A binder for this site on 2-dehydro-3-deoxyphosphogluconate aldolase faces a mixed surface. Leucine, valine and alanine side chains on a target helix lie among charged and polar groups, with loops alongside. The chemical problem is to cover the nonpolar patches while leaving each polar group either a partner or access to water. All structures and binding effects described here are computed, and only experiments could confirm them.

Target sequence: MIMASRIVAILRGITPPECVEHIACLRDHGITAIEITTNSPDWETSLRRVRSIFGDNVQLGAGTVLTPSQVDTCAQAGAEFILTPNLDLRVVKAAKQRGLRICAGVFTASEIFTACEHGVDVLKVFPAAALPLDFPQLIKGPLSTPAIFSAVGGVNSENATAYLRHYDSVGIGSALYRPGQRVAVTAKHCALLLNGGE

Starting binder, a helical miniprotein of 76 residues: SLEEEEDRGLFEALAPLRRLIQKYPDDPEVRALKKQYNAVVRSDLEDDSPEAYERHKRSIAEIRARAAELEARLAQ

Structure prediction before any mutation:
Amino acid sequence: MIMASRIVAILRGITPPECVEHIACLRDHGITAIEITTNSPDWETSLRRVRSIFGDNVQLGAGTVLTPSQVDTCAQAGAEFILTPNLDLRVVKAAKQRGLRICAGVFTASEIFTACEHGVDVLKVFPAAALPLDFPQLIKGPLSTPAIFSAVGGVNSENATAYLRHYDSVGIGSALYRPGQRVAVTAKHCALLLNGGE
Amino acid sequence: SLEEEEDRGLFEALAPLRRLIQKYPDDPEVRALKKQYNAVVRSDLEDDSPEAYERHKRSIAEIRARAAELEARLAQ
């Protein structure tokens, strides 16, 4: 059994008319950390709708944030955290200046050390599938402060439990939601993920 | 819609089983029902033909009934 609080649902490609039903489905399964990507259609509208309708019942983040201007937009739309695919210190600085949690994409020891030096809140290891499952254990020894690791990229219902033995959280995209997917399909994916493998 | 009604049906079967998994995770019958349910859901995601759908509906209904019966027995 996987704890739903350790899952971030990545809703790449979701539209404003679709987002309420899918997020209600995720919340009903206990998955309340929600990421809407900036490459989704009308993503600002989706953020505002989710913030308005769900309030504090979900933790709302924006993903694929690539510029400081997008950070400003996310803050105004009510996002609580920012997720990036890369480590861009201008984006990290903008998020921190606005009081947003920053989950920055990393893949190497140098990026992890740089991210920690600049106060990144969560190390989003991406794509995690390209690294050993125990990568956080291999890298965290020389870090001067406790680090929070999230595995993103290639995580699904069959391997999520394995990642969670070594990572604090997982980000799950296409294994939960694909563009145009009906809510009934989202519910089936939630069930598989939360029941765990086997 | 019909798909929404089907989703509700699957969710109802999951609810009793999810309670069992939470309360009795090591019970052999609970584990067997979990495995059966997951297998049906995976099959449904891979094959949405009308024949497979009818098979899956029957399997879910059976799992739901067995989960409810098991929940009553384990609660005693």

From the binder's first helix, Leu10, Phe11 and Ile21 rest against target Lys188, His29 and Met1, respectively. In its second helix, Lys34 and Asn38 hydrogen-bond to target Asn195, while Val41 and Leu45 together cover target Lys188, His189 and Leu192. Binder Arg42 forms a salt bridge with target Glu158, as does binder Asp44 with target Lys188. Each mutant is made from the incumbent, the best design so far, and compared with it. All replacements are in the binder.

What does Arg18Lys do in the first helix? It is predicted to weaken binding. Arg18 has no steady target contact in the starting design, and the mutant cannot be placed confidently on the target, so contacts do not explain the loss. Keeping the positive charge is apparently not enough.

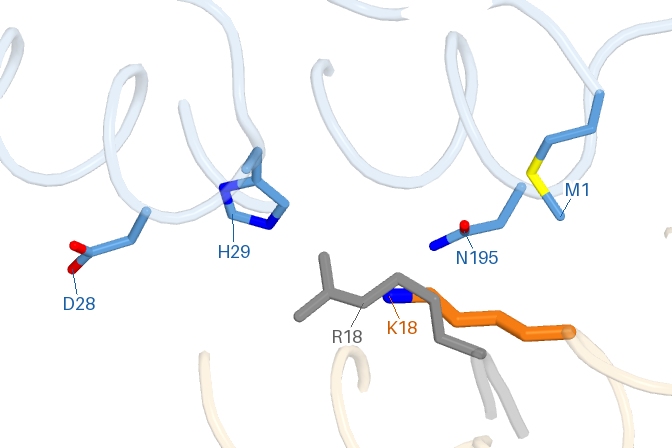
Arg18Lys is shown near target Met1, Asp28, His29 and Asn195, with the old side chain gray, the new one orange and target residues blue. Here and below, any dashes link polar atoms that lie close in one sampled model; some don't hold up in repeat predictions, and the text doesn't count them.

Does Ser1Gln, at the binder's amino terminus, matter? It is predicted to be tolerated, ranking about level with the incumbent, and is not kept. Neither side chain makes a lasting contact with the target.

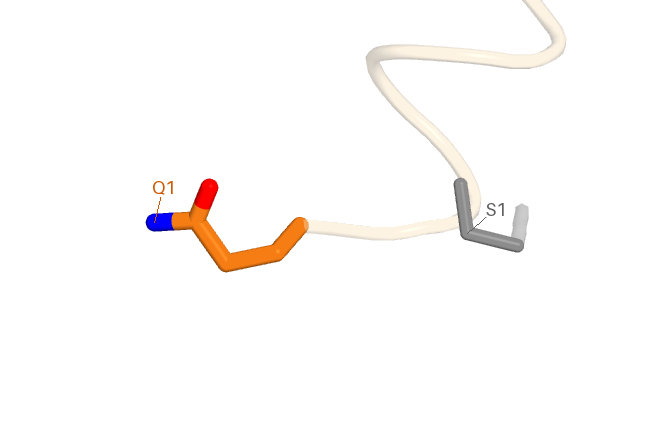
Ser1Gln is shown in overlay, with no target residue close enough to draw.

How does Glu4Trp fare, early in the first helix? It ranks lower. Glu4 only grazes target Arg182, and the mutant has no reliable bound model. Losing an acid near that arginine may cost some attraction, or the bulky indole may fit poorly.

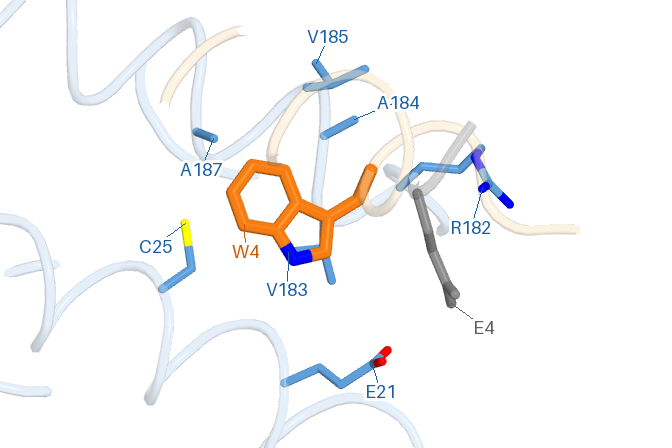
Glu4Trp is shown in overlay near target residues including Arg182, Ala184 and Ala187.

What follows from Glu3Val/Phe11Trp/Gln22Leu, all in the first helix? Predicted binding is weaker. In the incumbent, Glu3 brushes target Arg182 and Ala184, Gln22 brushes target Met1, and Phe11 lies against target His29. The mutant is more hydrophobic, but its placement is uncertain and no single replacement can be blamed.

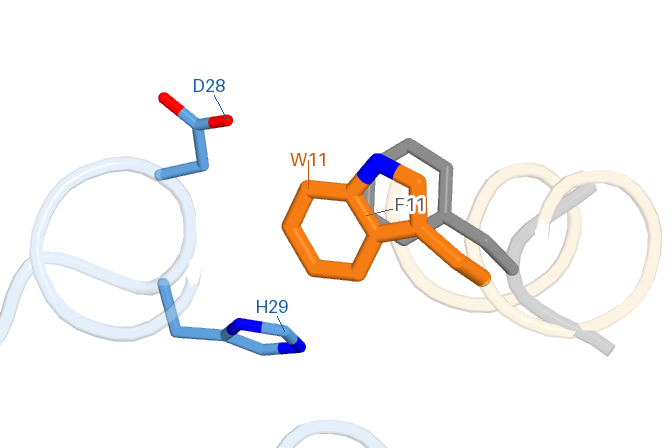
Phe11Trp is shown with target Asp28 and His29.

What about Phe11Tyr alone? It is predicted to be damaging. Tyrosine keeps the ring that meets target His29 and adds only a hydroxyl. No dependable complex emerges, but one inference is that this spot lacks room or a partner for that polar group.

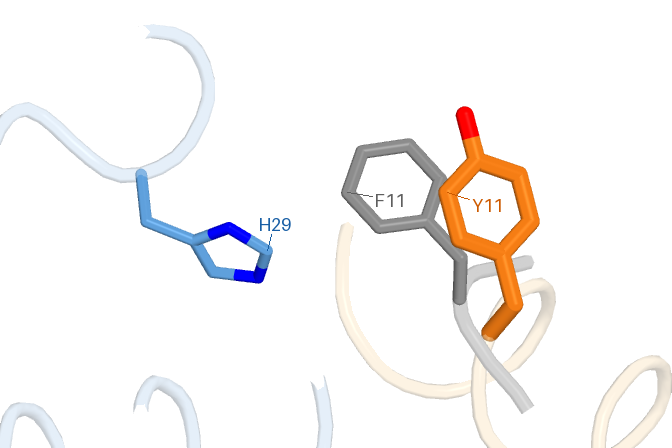
Phe11Tyr is shown beside target His29.

How does Asp44Glu affect the second helix's contribution? It is predicted to weaken binding. Asp44 pairs with target Lys188, and glutamate carries the same charge one methylene farther out. The new geometry is unresolved, though the result suggests that length matters here.

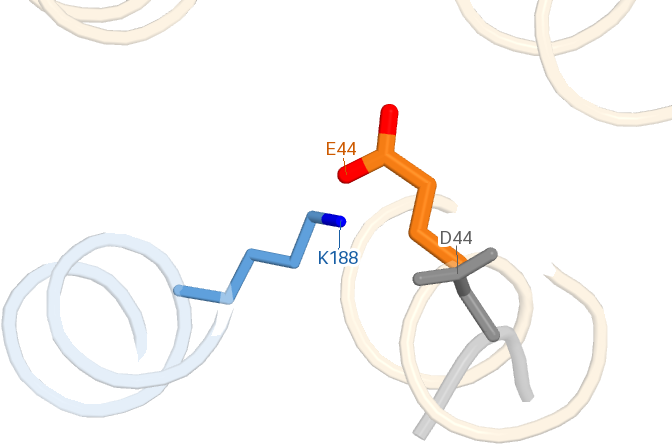
Asp44Glu is shown beside target Lys188.

Where does Asp7Pro/Arg18Ala/Leu45Met rank? It ranks far lower. Beforehand, Asp7 lightly touches target Ala184 and Ala187, Arg18 has no steady partner, and Leu45 covers target Lys188 and His189. The mutant's contacts cannot be assigned with confidence. Proline may disturb the first helix because it lacks a backbone hydrogen-bond donor, but its effect is not isolated.

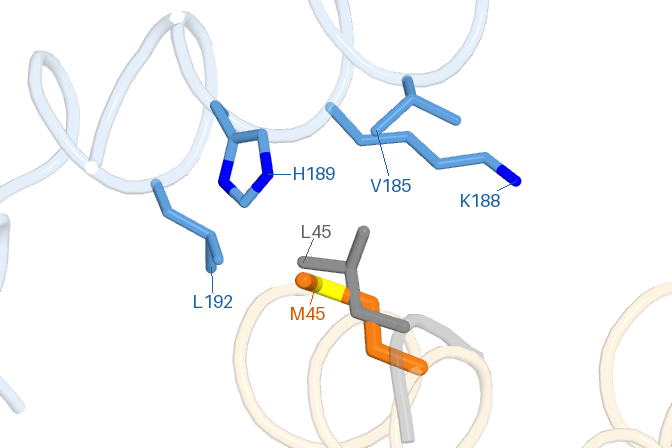
Leu45Met is shown in overlay with target Val185, Lys188, His189 and Leu192.

What happens with Leu14Asp/Lys34Tyr/Asn38His? Predicted binding is much weaker. All three original residues lie near target Asn195: Leu14 skims it from the first helix, Lys34 hydrogen-bonds to its backbone, and Asn38 bonds to it while leaning on target Leu192. No trustworthy arrangement is found for the mutant. Disrupted hydrogen bonds and a charge in place of leucine are both plausible costs.

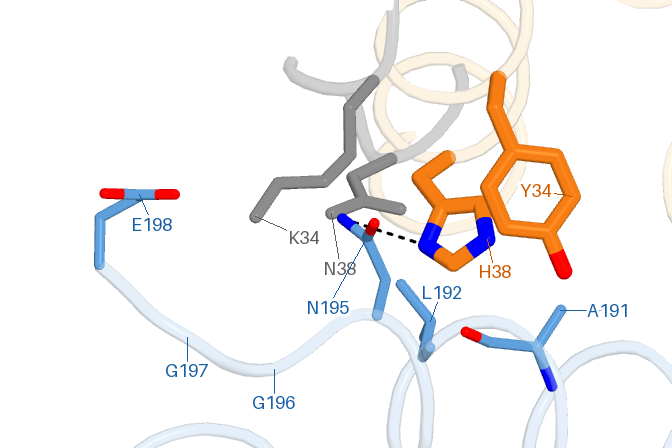
Asn38His and Lys34Tyr are shown with target residues including Leu192, Asn195 and Glu198.

How does Asp7Pro/Lys34Ala/Asp44Tyr compare? It is predicted to be severely damaging. Alanine cannot make the side-chain hydrogen bond to target Asn195, tyrosine cannot form the salt bridge to target Lys188, and proline again enters a helix. Without a confident complex, or these replacements tested singly, their shares remain unknown.

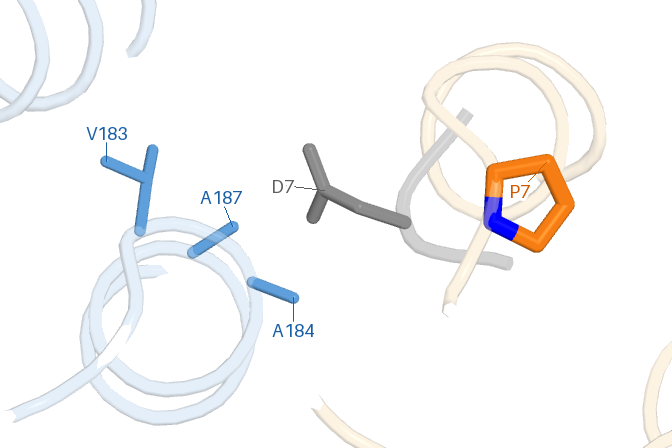
Asp7Pro is shown in overlay with target Val183, Ala184 and Ala187.

What is the effect of Phe11Asn/Arg18Asn/Ile21Lys? It is predicted to weaken binding greatly. Besides removing Arg18, it puts polar groups where Phe11 and Ile21 cover target His29 and Met1. Lost nonpolar packing is a reasonable explanation, although how the mutant would sit is unclear.

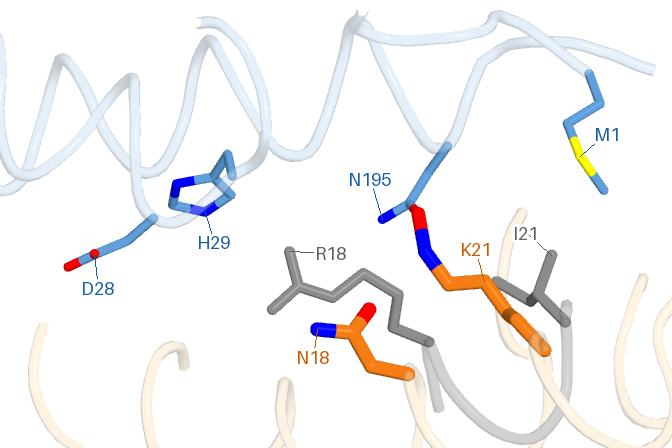
Ile21Lys and Arg18Asn are shown with target Met1, Asp28, His29 and Asn195.

And Gln22Ala/Asp44Asn/Leu45Phe? This mutant ranks far lower, leaving the starting design as the incumbent. It shortens a residue that grazes target Met1, neutralizes the partner of target Lys188, and enlarges the side chain against target Lys188 and His189. Crowding by the ring is possible, but there is no reliable model in which to check.

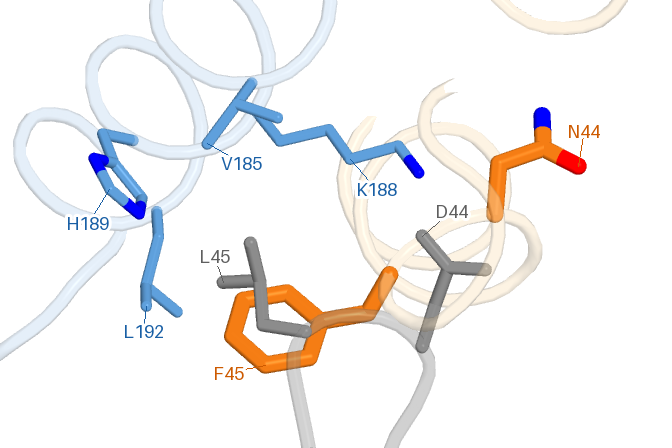
Leu45Phe and Asp44Asn are shown with target Val185, Lys188, His189 and Leu192.

What comes of Ala15Phe/Ser43Asp/Ala67Ile, one replacement in each helix? Predicted binding is much stronger, and this mutant becomes the incumbent. None of the three positions touches the target steadily, either before or after. Instead, binder Arg18 now settles against target Met1 and Leu194. The replacements may act indirectly, by adjusting how the helices sit together, and none can be credited alone.

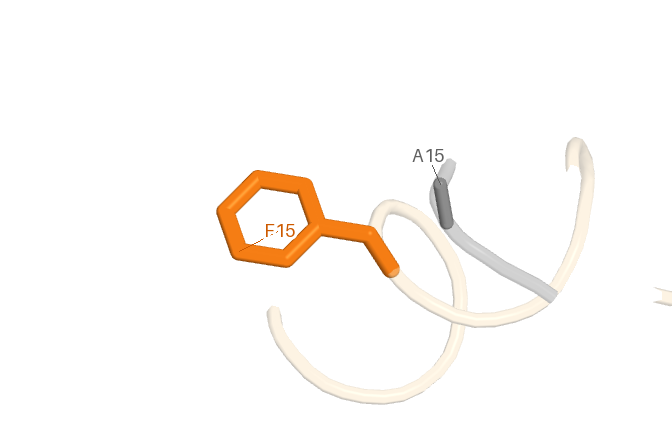
Ala15Phe is shown, with no target residue near enough to draw.

How does Asp44Ser fare in this background? It is predicted to strengthen binding greatly and is carried forward. Serine gives up the salt bridge to target Lys188 but still lies against that residue, while binder Glu6 gains a salt bridge to it. Binder Glu3 and Asp7 also come to rest on target Ala184. Other contacts disappear: the salt bridge from binder Asp7 to target Lys188, the hydrogen bond from binder Lys34 to the backbone of target Gly197, and the packing of binder Lys35 on target Glu198. Taken with the earlier glutamate result, this suggests that a small side chain suits position 44, with the first helix supplying the countercharge.

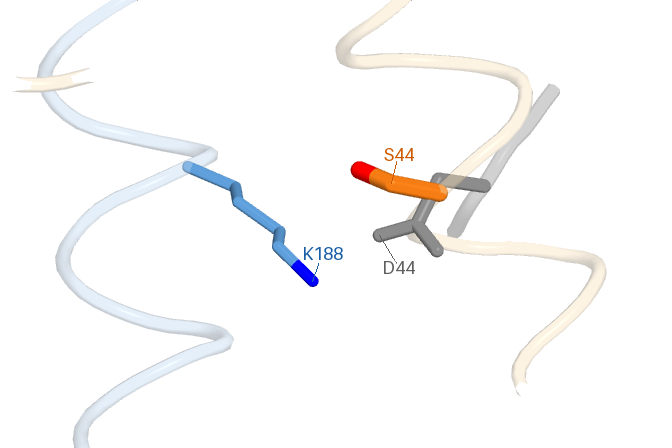
Asp44Ser is shown beside target Lys188.

Does Gln22Phe change the picture? It is predicted to be tolerated, with no clear gain, so the incumbent stays. Glutamine by now lies against target Met1 and phenylalanine does the same, so the ring seems to add little.

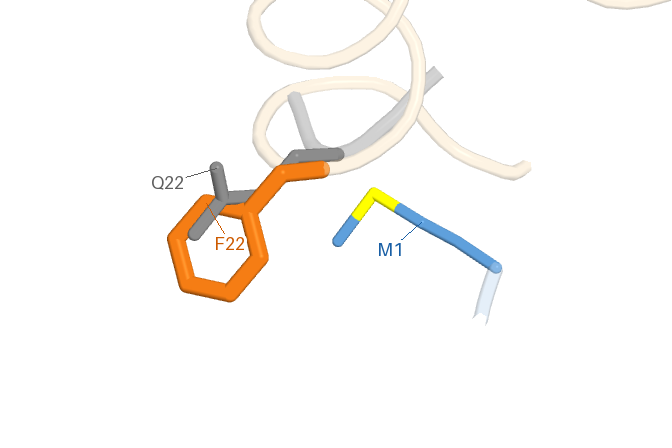
Gln22Phe is shown beside target Met1.

What does Phe11Val/Ser44Tyr/Leu45Met do? It is predicted to be highly damaging. In the incumbent, Phe11 meets target Asp28 and His29, Ser44 meets target Lys188, and Leu45 spans target Val185, Lys188 and His189. The mutant has no well-defined bound position. Valine may reach too little and tyrosine may be too large, but their effects cannot be separated from that of methionine.

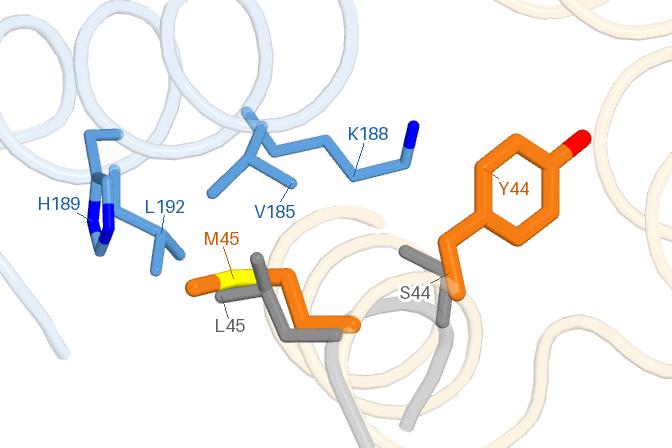
Leu45Met and Ser44Tyr are shown with target Val185, Lys188, His189 and Leu192.

Where does Glu6Trp, in the first helix, stand? It ranks lower. The salt bridge to target Lys188 gives way to a glancing contact from tryptophan. A new backbone hydrogen bond between binder Ser44 and that lysine apparently fails to compensate, which points to the value of an acid at position 6.

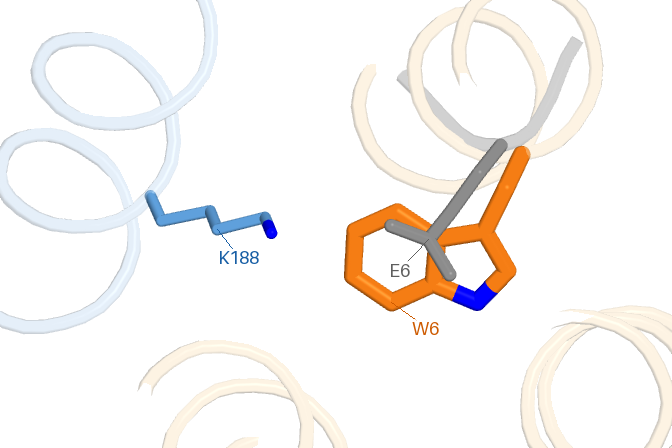
Glu6Trp is shown beside target Lys188.

What is the result of Leu14Phe? It is predicted to be advantageous and is kept. Leucine rests on target Ala191, whereas phenylalanine also reaches target His29 and Leu194, probably filling the space between them more fully. Binder Asp7 gains salt bridges to target Arg182 and Lys188, and binder Glu3 shifts from target Ala184 to Arg182. In exchange, binder Phe11 and Ser44 lose their packing against target Asp28 and Lys188, respectively.

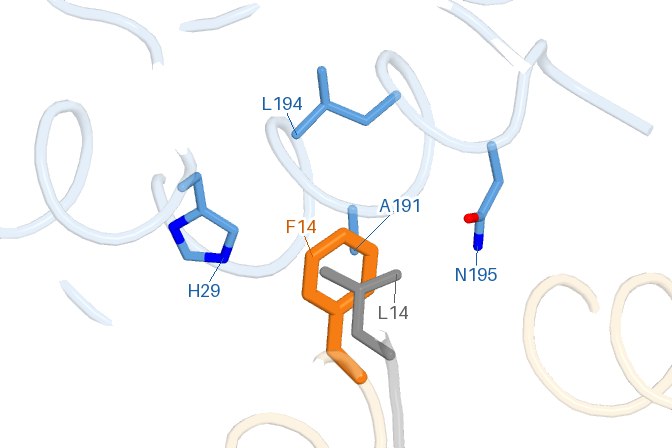
Leu14Phe is shown with target His29, Ala191, Leu194 and Asn195.

The best design overall carries Leu14Phe/Ala15Phe/Ser43Asp/Asp44Ser/Ala67Ile. It ranks far higher than the starting design, and its interface is predicted with confidence.

Final sequence: SLEEEEDRGLFEAFFPLRRLIQKYPDDPEVRALKKQYNAVVRDSLEDDSPEAYERHKRSIAEIRARIAELEARLAQ

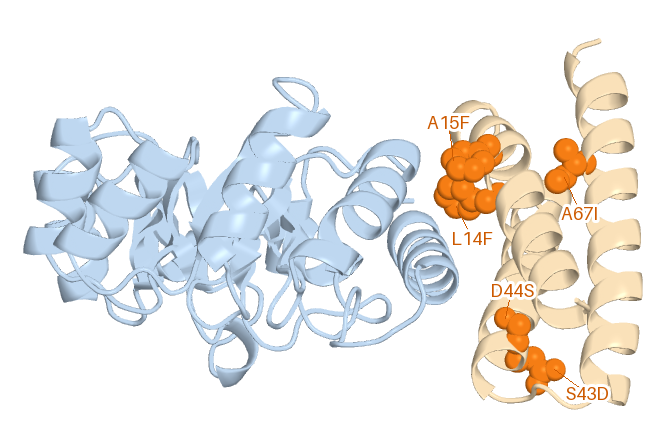
The whole final complex is shown with the target pale blue, the binder pale orange and the side chains that differ from the start as orange spheres.

The predictions favor a binder that lays two helices across this site, combining nonpolar packing with charged partners. On the first helix, phenylalanines at positions 11, 14 and 15 gather around target His29 in the final model, with Phe14 extending to target Ala191 and Leu194. Binder Arg18 hydrogen-bonds to the backbone of target Ile2 and lies against Leu194, while binder Ile21 and Gln22 cover target Met1. Acids at binder positions 3, 6 and 7 complement target Arg182 and Lys188.

On the second helix, the favored design keeps aliphatic Val41 and Leu45 over the target patch formed by Val185, Lys188, His189 and Leu192, and a small serine at position 44 hydrogen-bonds to target Lys188. Binder Lys34 and Asn38 supply hydrogen bonds to target Asn195, and binder Lys34 and Arg42 pair with target Glu198 and Glu158, respectively. Binder Asp43 and Ile67 accompany Phe15, although their separate worth is unknown.

The predictions disfavor tyrosine at binder position 11, lysine at 18, glutamate at 44, and tryptophan in place of the acids at 4 and 6. With less certainty about the individual causes, they also argue against combinations that put proline in the first helix, turn its nonpolar contacts polar, or replace the hydrogen-bonding partners of target Asn195.